# Designing a minibinder against an Agromyces AbiEi antitoxin domain

An arginine on a loop near the target's C-terminus, followed closely by a proline and a histidine, was the landmark of this site. Nearby lay a β-strand and helices bearing further charged side chains. The target was an AbiEi antitoxin C-terminal domain-containing protein from Agromyces, possibly just one domain of it, and the binder was a 66-residue minibinder.

Target sequence: MARLPAVLRTDDLPLPELCAARLDGELMAIGGGWCPVDEPDLPALRAAAVAPVSPGRLIVERRSAAWVHGALPAPPAVAEYCIPYADRGSSWIDPSCIVREVVIEAAEVVEIGGIRCTTPTRTGFDLLRDAEADDAEVAWVVGALLETTPGLDERLRTRVAAAHRLPHKSRALARLEAAVRQPSLTR

Starting binder: SPKEIAKRVAKERGLEPLPNPELYYQNLPGGEIVYLASVFDKDDKQYDIRFDAKGKVLDIEIPKDN

Co-folded model of the target and the binder:
């Protein structure tokens, strides 16, 4: 029998009990669940909070992964995942999250607390190319990733520059330069 | 498959699909899915194609920052 997970959901306790424990100051909300108020806010806790409820084929990506890596103060309102083409299952897609079908290599995926998540390099690369995201928001999040991940700026420059026919390449480069030039987020 | 649909739609318009396009999709109210794929012409000009699960083209545009 596994121990109770660090992030509790309605499968672990009835919603009224979770709500009562929060009102009693024993639990706090985190992502889509609840955790003890004294739980350390580390990547493994954040990964558990954004863990997909569907089979473990999904990979936490983009803003959700940025939050797991410590580059955001709060998780995005809608969880973001990707899935390799080979792992796509049912055609039904949960409307409470965004899922992309991608080409992704094992080296671009890391397990954090047993949850599959894109590496900081892949996370930054995907954010730089996100056509639907605001330029200033991307620069801010990528800038935060740069602060916590030594050498990431060079790795991102190399990866974007080496890609042939990369969608939104010039926009991605502009976003990266904006991220590099931003003042420290700890001001 | 959405990957093969994207390649077909691109070729029908004389555009060159990527070998392995990344597909963005969104659930619409009512459970319908819209896909977006980026494709290129022979001069490396980028076009964004939106299409549905049946392959019907909904929109084609040139990104402003391309």

Every structure and outcome here was a computational prediction, and none was measured in a laboratory. Each design was made from the best design so far and compared with it, beginning with the starting binder, which had no reliably modelled position on the target.

## 1. F40L and P63G

The predicted effect of F40L and P63G on binding, judged against the starting binder, was a reduction. The substitutions removed an aromatic ring from the binder's second strand and a rigid proline from a loop near its C-terminus. Neither design docked convincingly, so there were no contacts to explain the decline. Both substitutions were dropped.

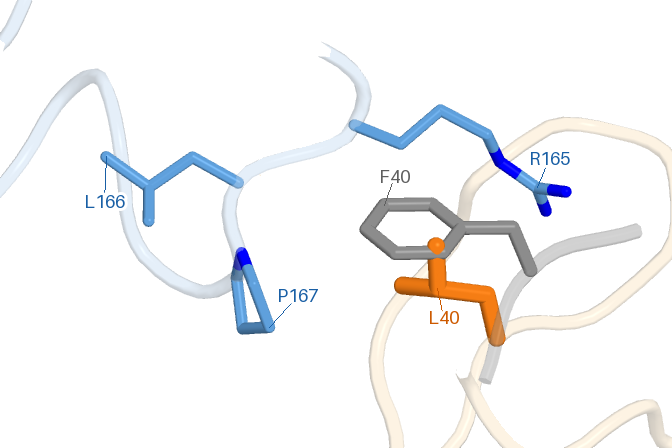
F40L beside target R165, L166 and P167, with the old side chain in gray, the new one in orange and target residues in blue. Each close-up shows one of several predicted models, with close polar atoms joined by dashes; only those that persist from model to model count as bonds in the text.

## 2. F40K and D44K

For F40K with D44K, predicted binding to the target was lower. Lysines replaced a hydrophobic residue on the binder's second strand and an acid on its third. Added positive charge might have suited an arginine-rich site poorly, but the placement remained too uncertain to tell. The starting binder was retained.

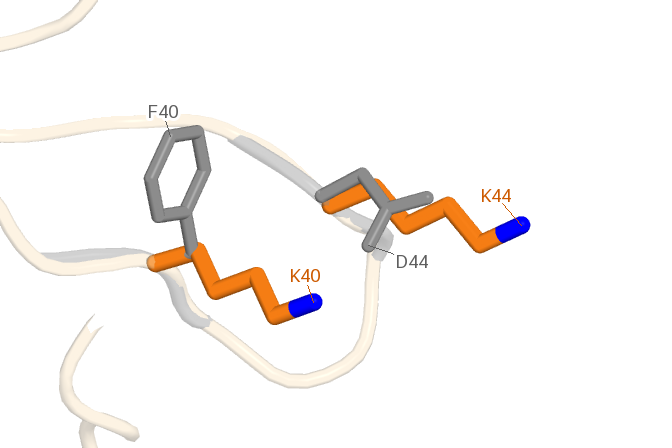
F40K and D44K, with the old binder laid onto the new pose and no target residue close enough to draw.

## 3. Y25I

Y25I greatly strengthened predicted binding to the target. With isoleucine on its first strand, the binder settled into a credible pose for the first time. I25 formed a backbone-to-backbone hydrogen bond with target V99, and it packed against V99 and E101.

This was the kind of pairing that joins strands in a β-sheet. Isoleucine branches at its β-carbon and favors an extended backbone, and it may also have fitted where the larger tyrosine could not. This became the best design so far.

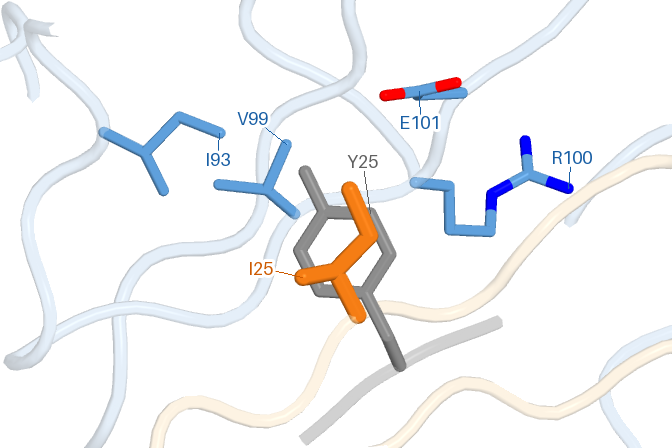
Y25I with target I93, V99, R100 and E101.

## 4. N27M

N27M gave a binder predicted to be on par with the best design so far. Farther along the binder's first strand, N27 had rested against target P95, and the longer, nonpolar methionine reached I93 and D94 as well. The wider contact with this target loop brought no clear benefit by itself, and the substitution was not adopted here.

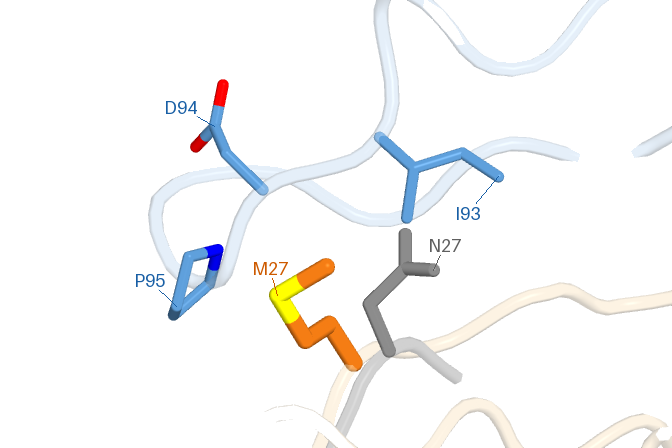
N27M with target I93, D94 and P95.

## 5. D48L

The binder with D48L was predicted to be a much weaker hit than the best design so far. D48, on the binder's third strand, had only grazed target H168, yet with leucine there the complex no longer took a dependable shape. So faint a contact did not explain the loss. The aspartate may have supported the binder's fold or complemented the site's positive charge, and it was kept.

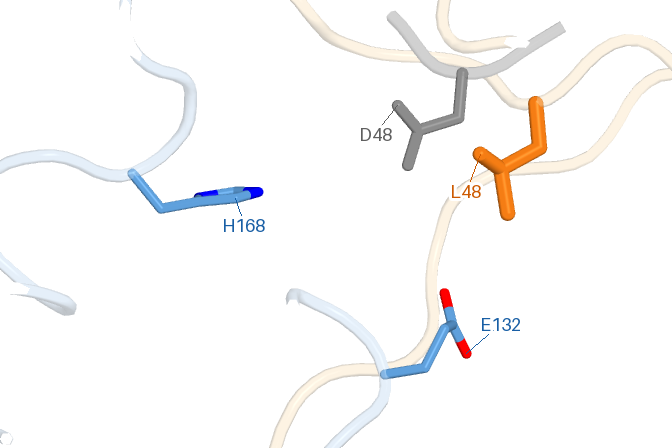
D48L with target E132 and H168.

## 6. Q26R and N27M

After Q26R and N27M, the binder was predicted to bind more tightly. Q26, on its first strand, had made no lasting contact with the target. R26 lay against target I98 and formed a salt bridge with E132, a good use of arginine's long hydrocarbon stem and charged tip. M27 again extended the contact from target P95 to I93 and D94.

Since N27M alone had been neutral, the arginine probably supplied the gain, although it may have needed the methionine beside it. Both substitutions were carried forward.

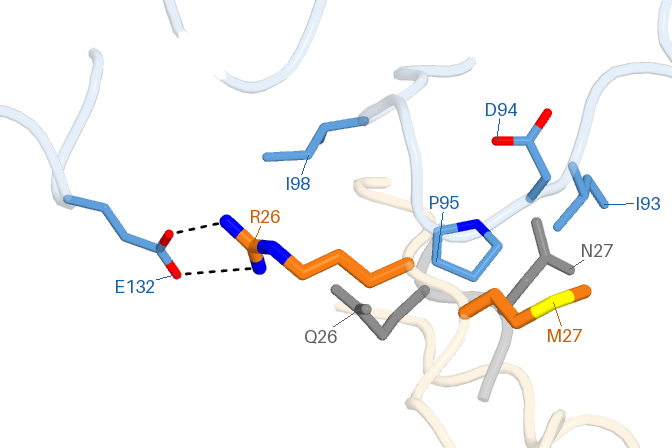
Q26R and N27M with target I93, D94, P95, I98 and E132.

## 7. F40Q and Q46L

The effect of F40Q and Q46L on predicted binding was a reduction. Binder F40 had packed against target R165 and P167, whereas Q40 offered a hydrogen bond to R165 instead. On the binder's third strand, L46 still touched P167 but could not reproduce the hydrogen bonds from Q46 to target H168 and its backbone.

The changes spread further. Binder K3 gained contacts with target Y85 and E101, while the binder lost salt bridges from E16 to R165 and from E22 to R122, along with P21's backbone hydrogen bond to Y85. The exchange of polar and nonpolar character seemed to unsettle the interface, but neither substitution could be blamed alone, and both were discarded.

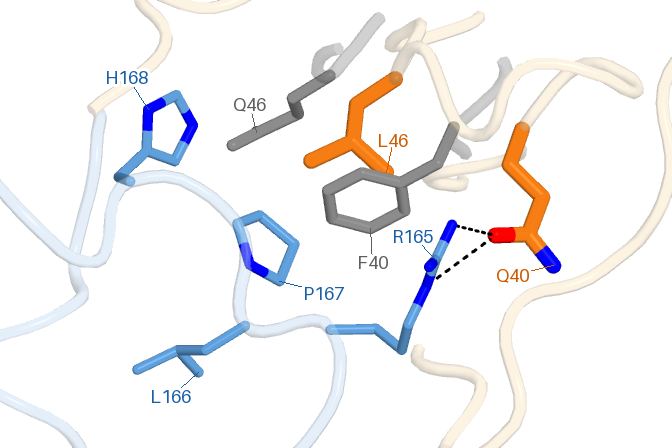
F40Q and Q46L with target R165, L166, P167 and H168.

## 8. M27N and F40Y

For M27N with F40Y, predicted binding was far lower. The binder lost its well-defined pose, and with it the packing of M27 on the target's I93–P95 loop and of F40 on R165 and P167.

Asparagine had been tolerated at position 27 earlier, which cast suspicion on the tyrosine's added hydroxyl. However, N27 had never been tested beside R26, so the cause remained open. Neither substitution was kept.

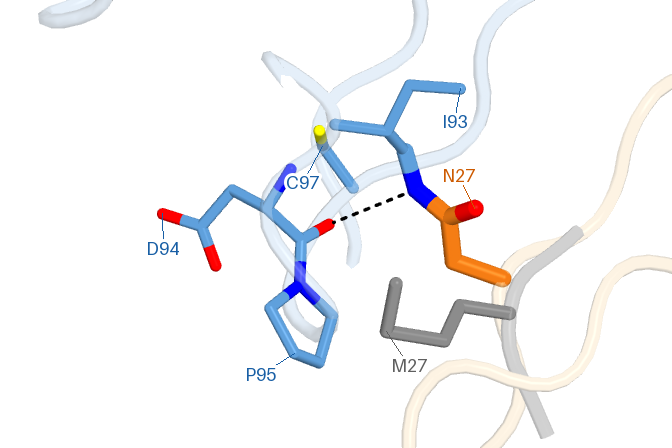
M27N with target I93, D94, P95 and C97.

## 9. D41A

D41A sharply weakened predicted binding to the target. This residue on the binder's second strand hydrogen-bonded to target R165 through its backbone, and alanine preserved that bond. Elsewhere, binder E22 no longer sat near the like-charged target D126, which should hardly have hurt.

The contacts therefore left the result unexplained. The carboxylate may have stabilized the neighboring turn in the binder, and D41 stayed.

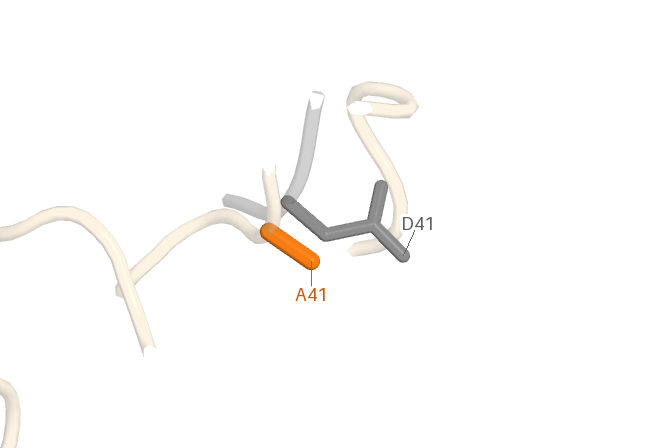
D41A, with no target residue close enough to draw.

## 10. P2R and D44Q

P2R and D44Q gave a binder predicted to be much poorer than the best design so far. In the binder's first helix, P2 had just brushed target R88. R2 made a salt bridge with target E101 but also brought positive charge close to R88. Meanwhile, neutral Q44 scarcely reached target R165, where D44 had both packed and formed a salt bridge.

Binder D41 also lost its backbone bond to R165, and L23 its packing on E101. New contacts from binder L18 to P167 and from Q46 to H168 evidently did not compensate. Repulsion at R88 and a looser hold on R165 were both plausible causes, and the pair was dropped.

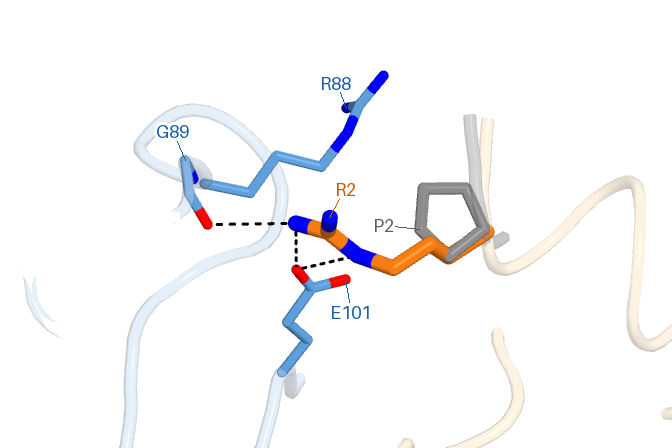
P2R with target R88, G89 and E101.

## 11. E16W

The binder with E16W was a far weaker predicted hit. E16, in the loop leading to the binder's first strand, had formed a salt bridge with target R165. Tryptophan can stack against arginine, but here it made only glancing contact. Losing the charge pair was the likely cost, and the glutamate was retained.

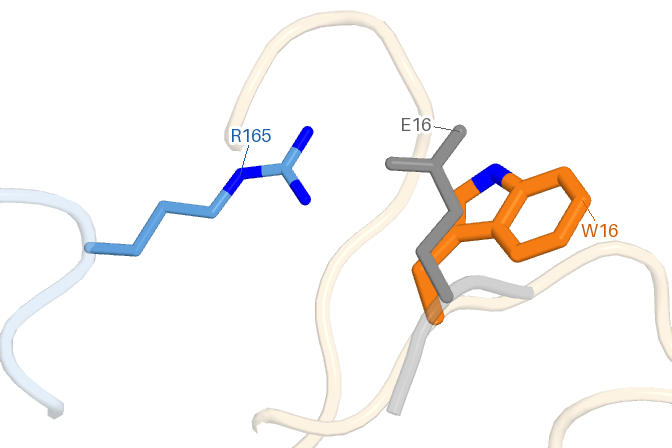
E16W with target R165.

## 12. F40M

After F40M, the binder was predicted to bind much more loosely. Methionine kept the packing on target R165 but lost P167, which binder L18 now touched instead. Binder E16 also lost its salt bridge to R165, and D44 no longer packed against that arginine.

This design isolated position 40 and showed that hydrophobicity alone was insufficient. The flat, rigid phenyl ring probably fitted the arginine and proline together and helped align the surrounding acids. F40 stayed.

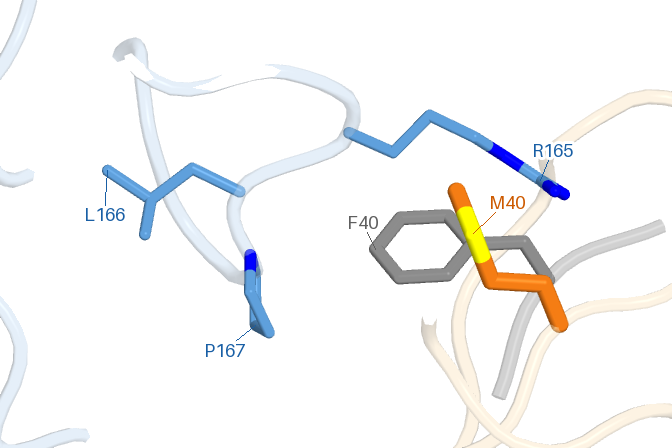
F40M with target R165, L166 and P167.

## 13. E22W

The predicted effect of E22W on binding was a large reduction. Just before the binder's first strand, E22 had formed salt bridges with target R100, R122 and R129 and packed on V102, despite the nearby negative charge of D126. With tryptophan, no trustworthy pose remained. A bulky, neutral ring could not balance this arginine cluster and may have crowded it, so the substitution was rejected.

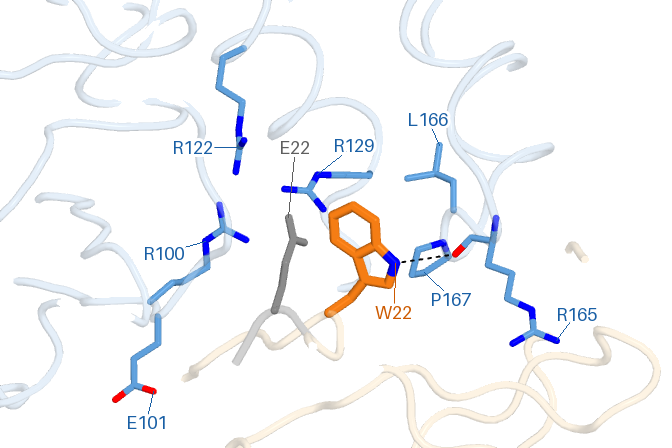
E22W with target R100, E101, R122, R129, R165, L166 and P167.

## 14. L23I

For L23I, predicted binding to the target was higher. On the binder's first strand, L23 had packed against target Y85 and E101 and paired with the backbone of E101. I23 kept the backbone hydrogen bond but gave up the packing.

The gain thus did not come from added contact at this position. As at position 25, a β-branched side chain may have steadied the strand in the shape needed for pairing. This became the best design so far.

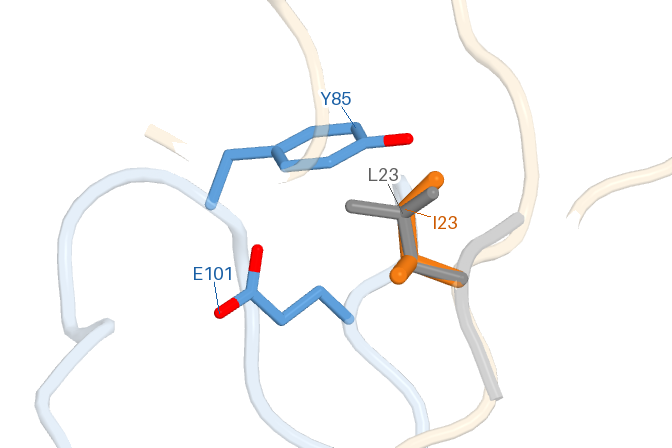
L23I with target Y85 and E101.

## 15. E16G

E16G greatly weakened predicted binding to the target. Glycine removed the binder's salt bridge from this position to target R165 and left almost no contact. It may also have loosened the loop. Since both the largest and the smallest side chains had fared badly here, the missing negative charge was the simplest shared explanation. E16 was kept.

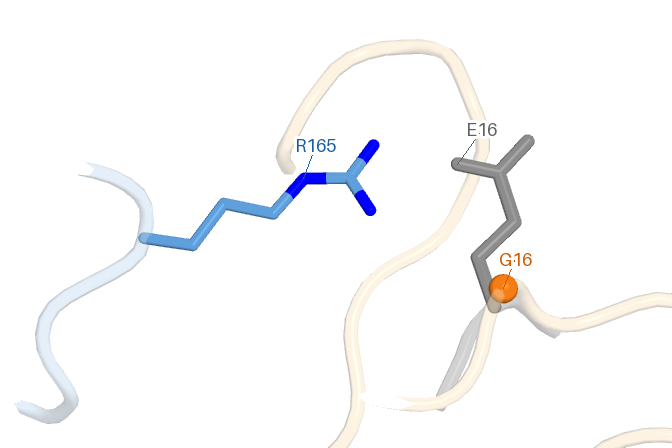
E16G with target R165.

## 16. E22D

E22D gave a binder predicted to be about level with the best design so far. The shorter acid kept the salt bridges to target R100 and R129 and the packing on V102. It lost the bridge to R122 but also escaped the close approach to D126, changes that may have cancelled out. Taken with E22W, this suggested that charge mattered more than exact reach. The substitution was not adopted.

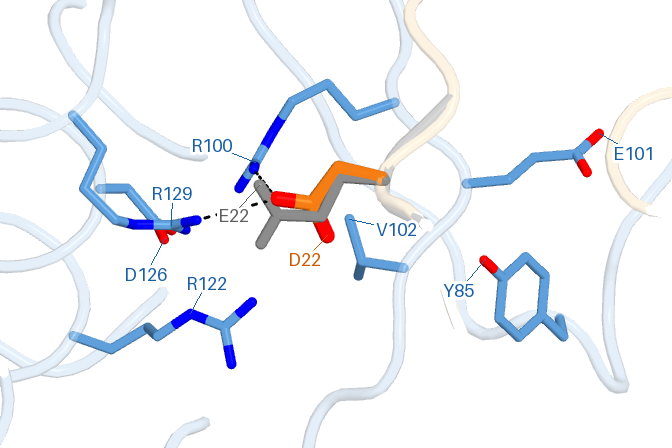
E22D with target Y85, R100, E101, V102, R122, D126 and R129.

## 17. I23M and Y24D

The binder with I23M and Y24D was predicted to be a much weaker hit. On its first strand, M23 preserved the backbone bond to target E101. D24 still touched target R100, as Y24 had, and gained a salt bridge with R62, but it sat close to the negative E132. Elsewhere, binder R50 paired with E132, Q46 packed on H168, and E22 was no longer close to D126.

The new salt bridges did not rescue the design. Repulsion from E132, loss of the tyrosine ring and the poorer strand preference of both new residues could each have contributed. Neither substitution was kept.

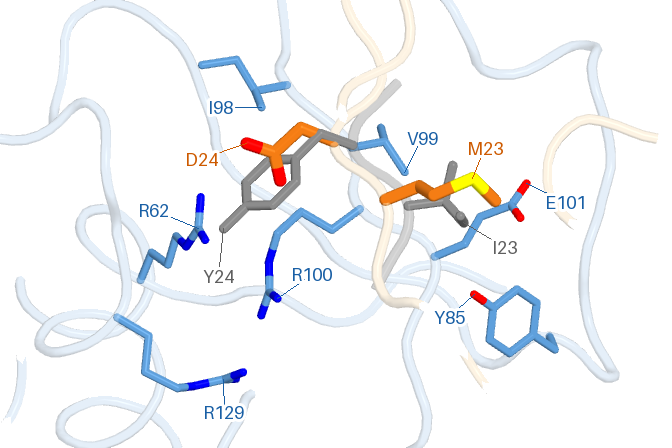
I23M and Y24D with target R62, Y85, I98, V99, R100, E101 and R129.

## The best design and what the target wanted

Design 14 was the best overall, carrying L23I, Y25I, Q26R and N27M. It had a confidently modelled interface and was predicted to bind far better than the starting binder.

Final binder: SPKEIAKRVAKERGLEPLPNPEIYIRMLPGGEIVYLASVFDKDDKQYDIRFDAKGKVLDIEIPKDN

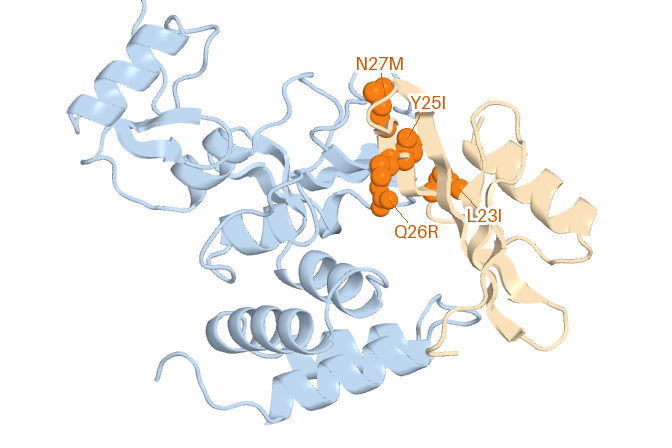
The final complex, with the target in pale blue, the binder in pale orange and the side chains that differ from the start as orange spheres.

The predictions favored a binder strand paired with the target's backbone at V99 and E101, with isoleucine at binder positions 23 and 25. Along that strand, the best design placed Y24 against target R100 and R26 against I98 and E132. M27 covered the target's I93–P95 loop, though it showed no benefit alone. Just before the strand, the models favored an acid at binder position 22, either glutamate or aspartate, facing the target's arginine cluster around R100 and R129.

At the target's R165–H168 loop, the predictions favored binder F40 against R165 and P167, with E16 supplying a negative charge. Binder D44 also paired with R165 and Q46 hydrogen-bonded to H168, although neither was changed in isolation.

The changes to avoid, on these predictions, were replacing F40 or neutralizing the binder's acids, including D41 and D48, whose side chains showed little direct role. New charges near like-charged target residues, such as R88 or E132, also deserved caution, since both appeared in much poorer designs despite forming salt bridges of their own.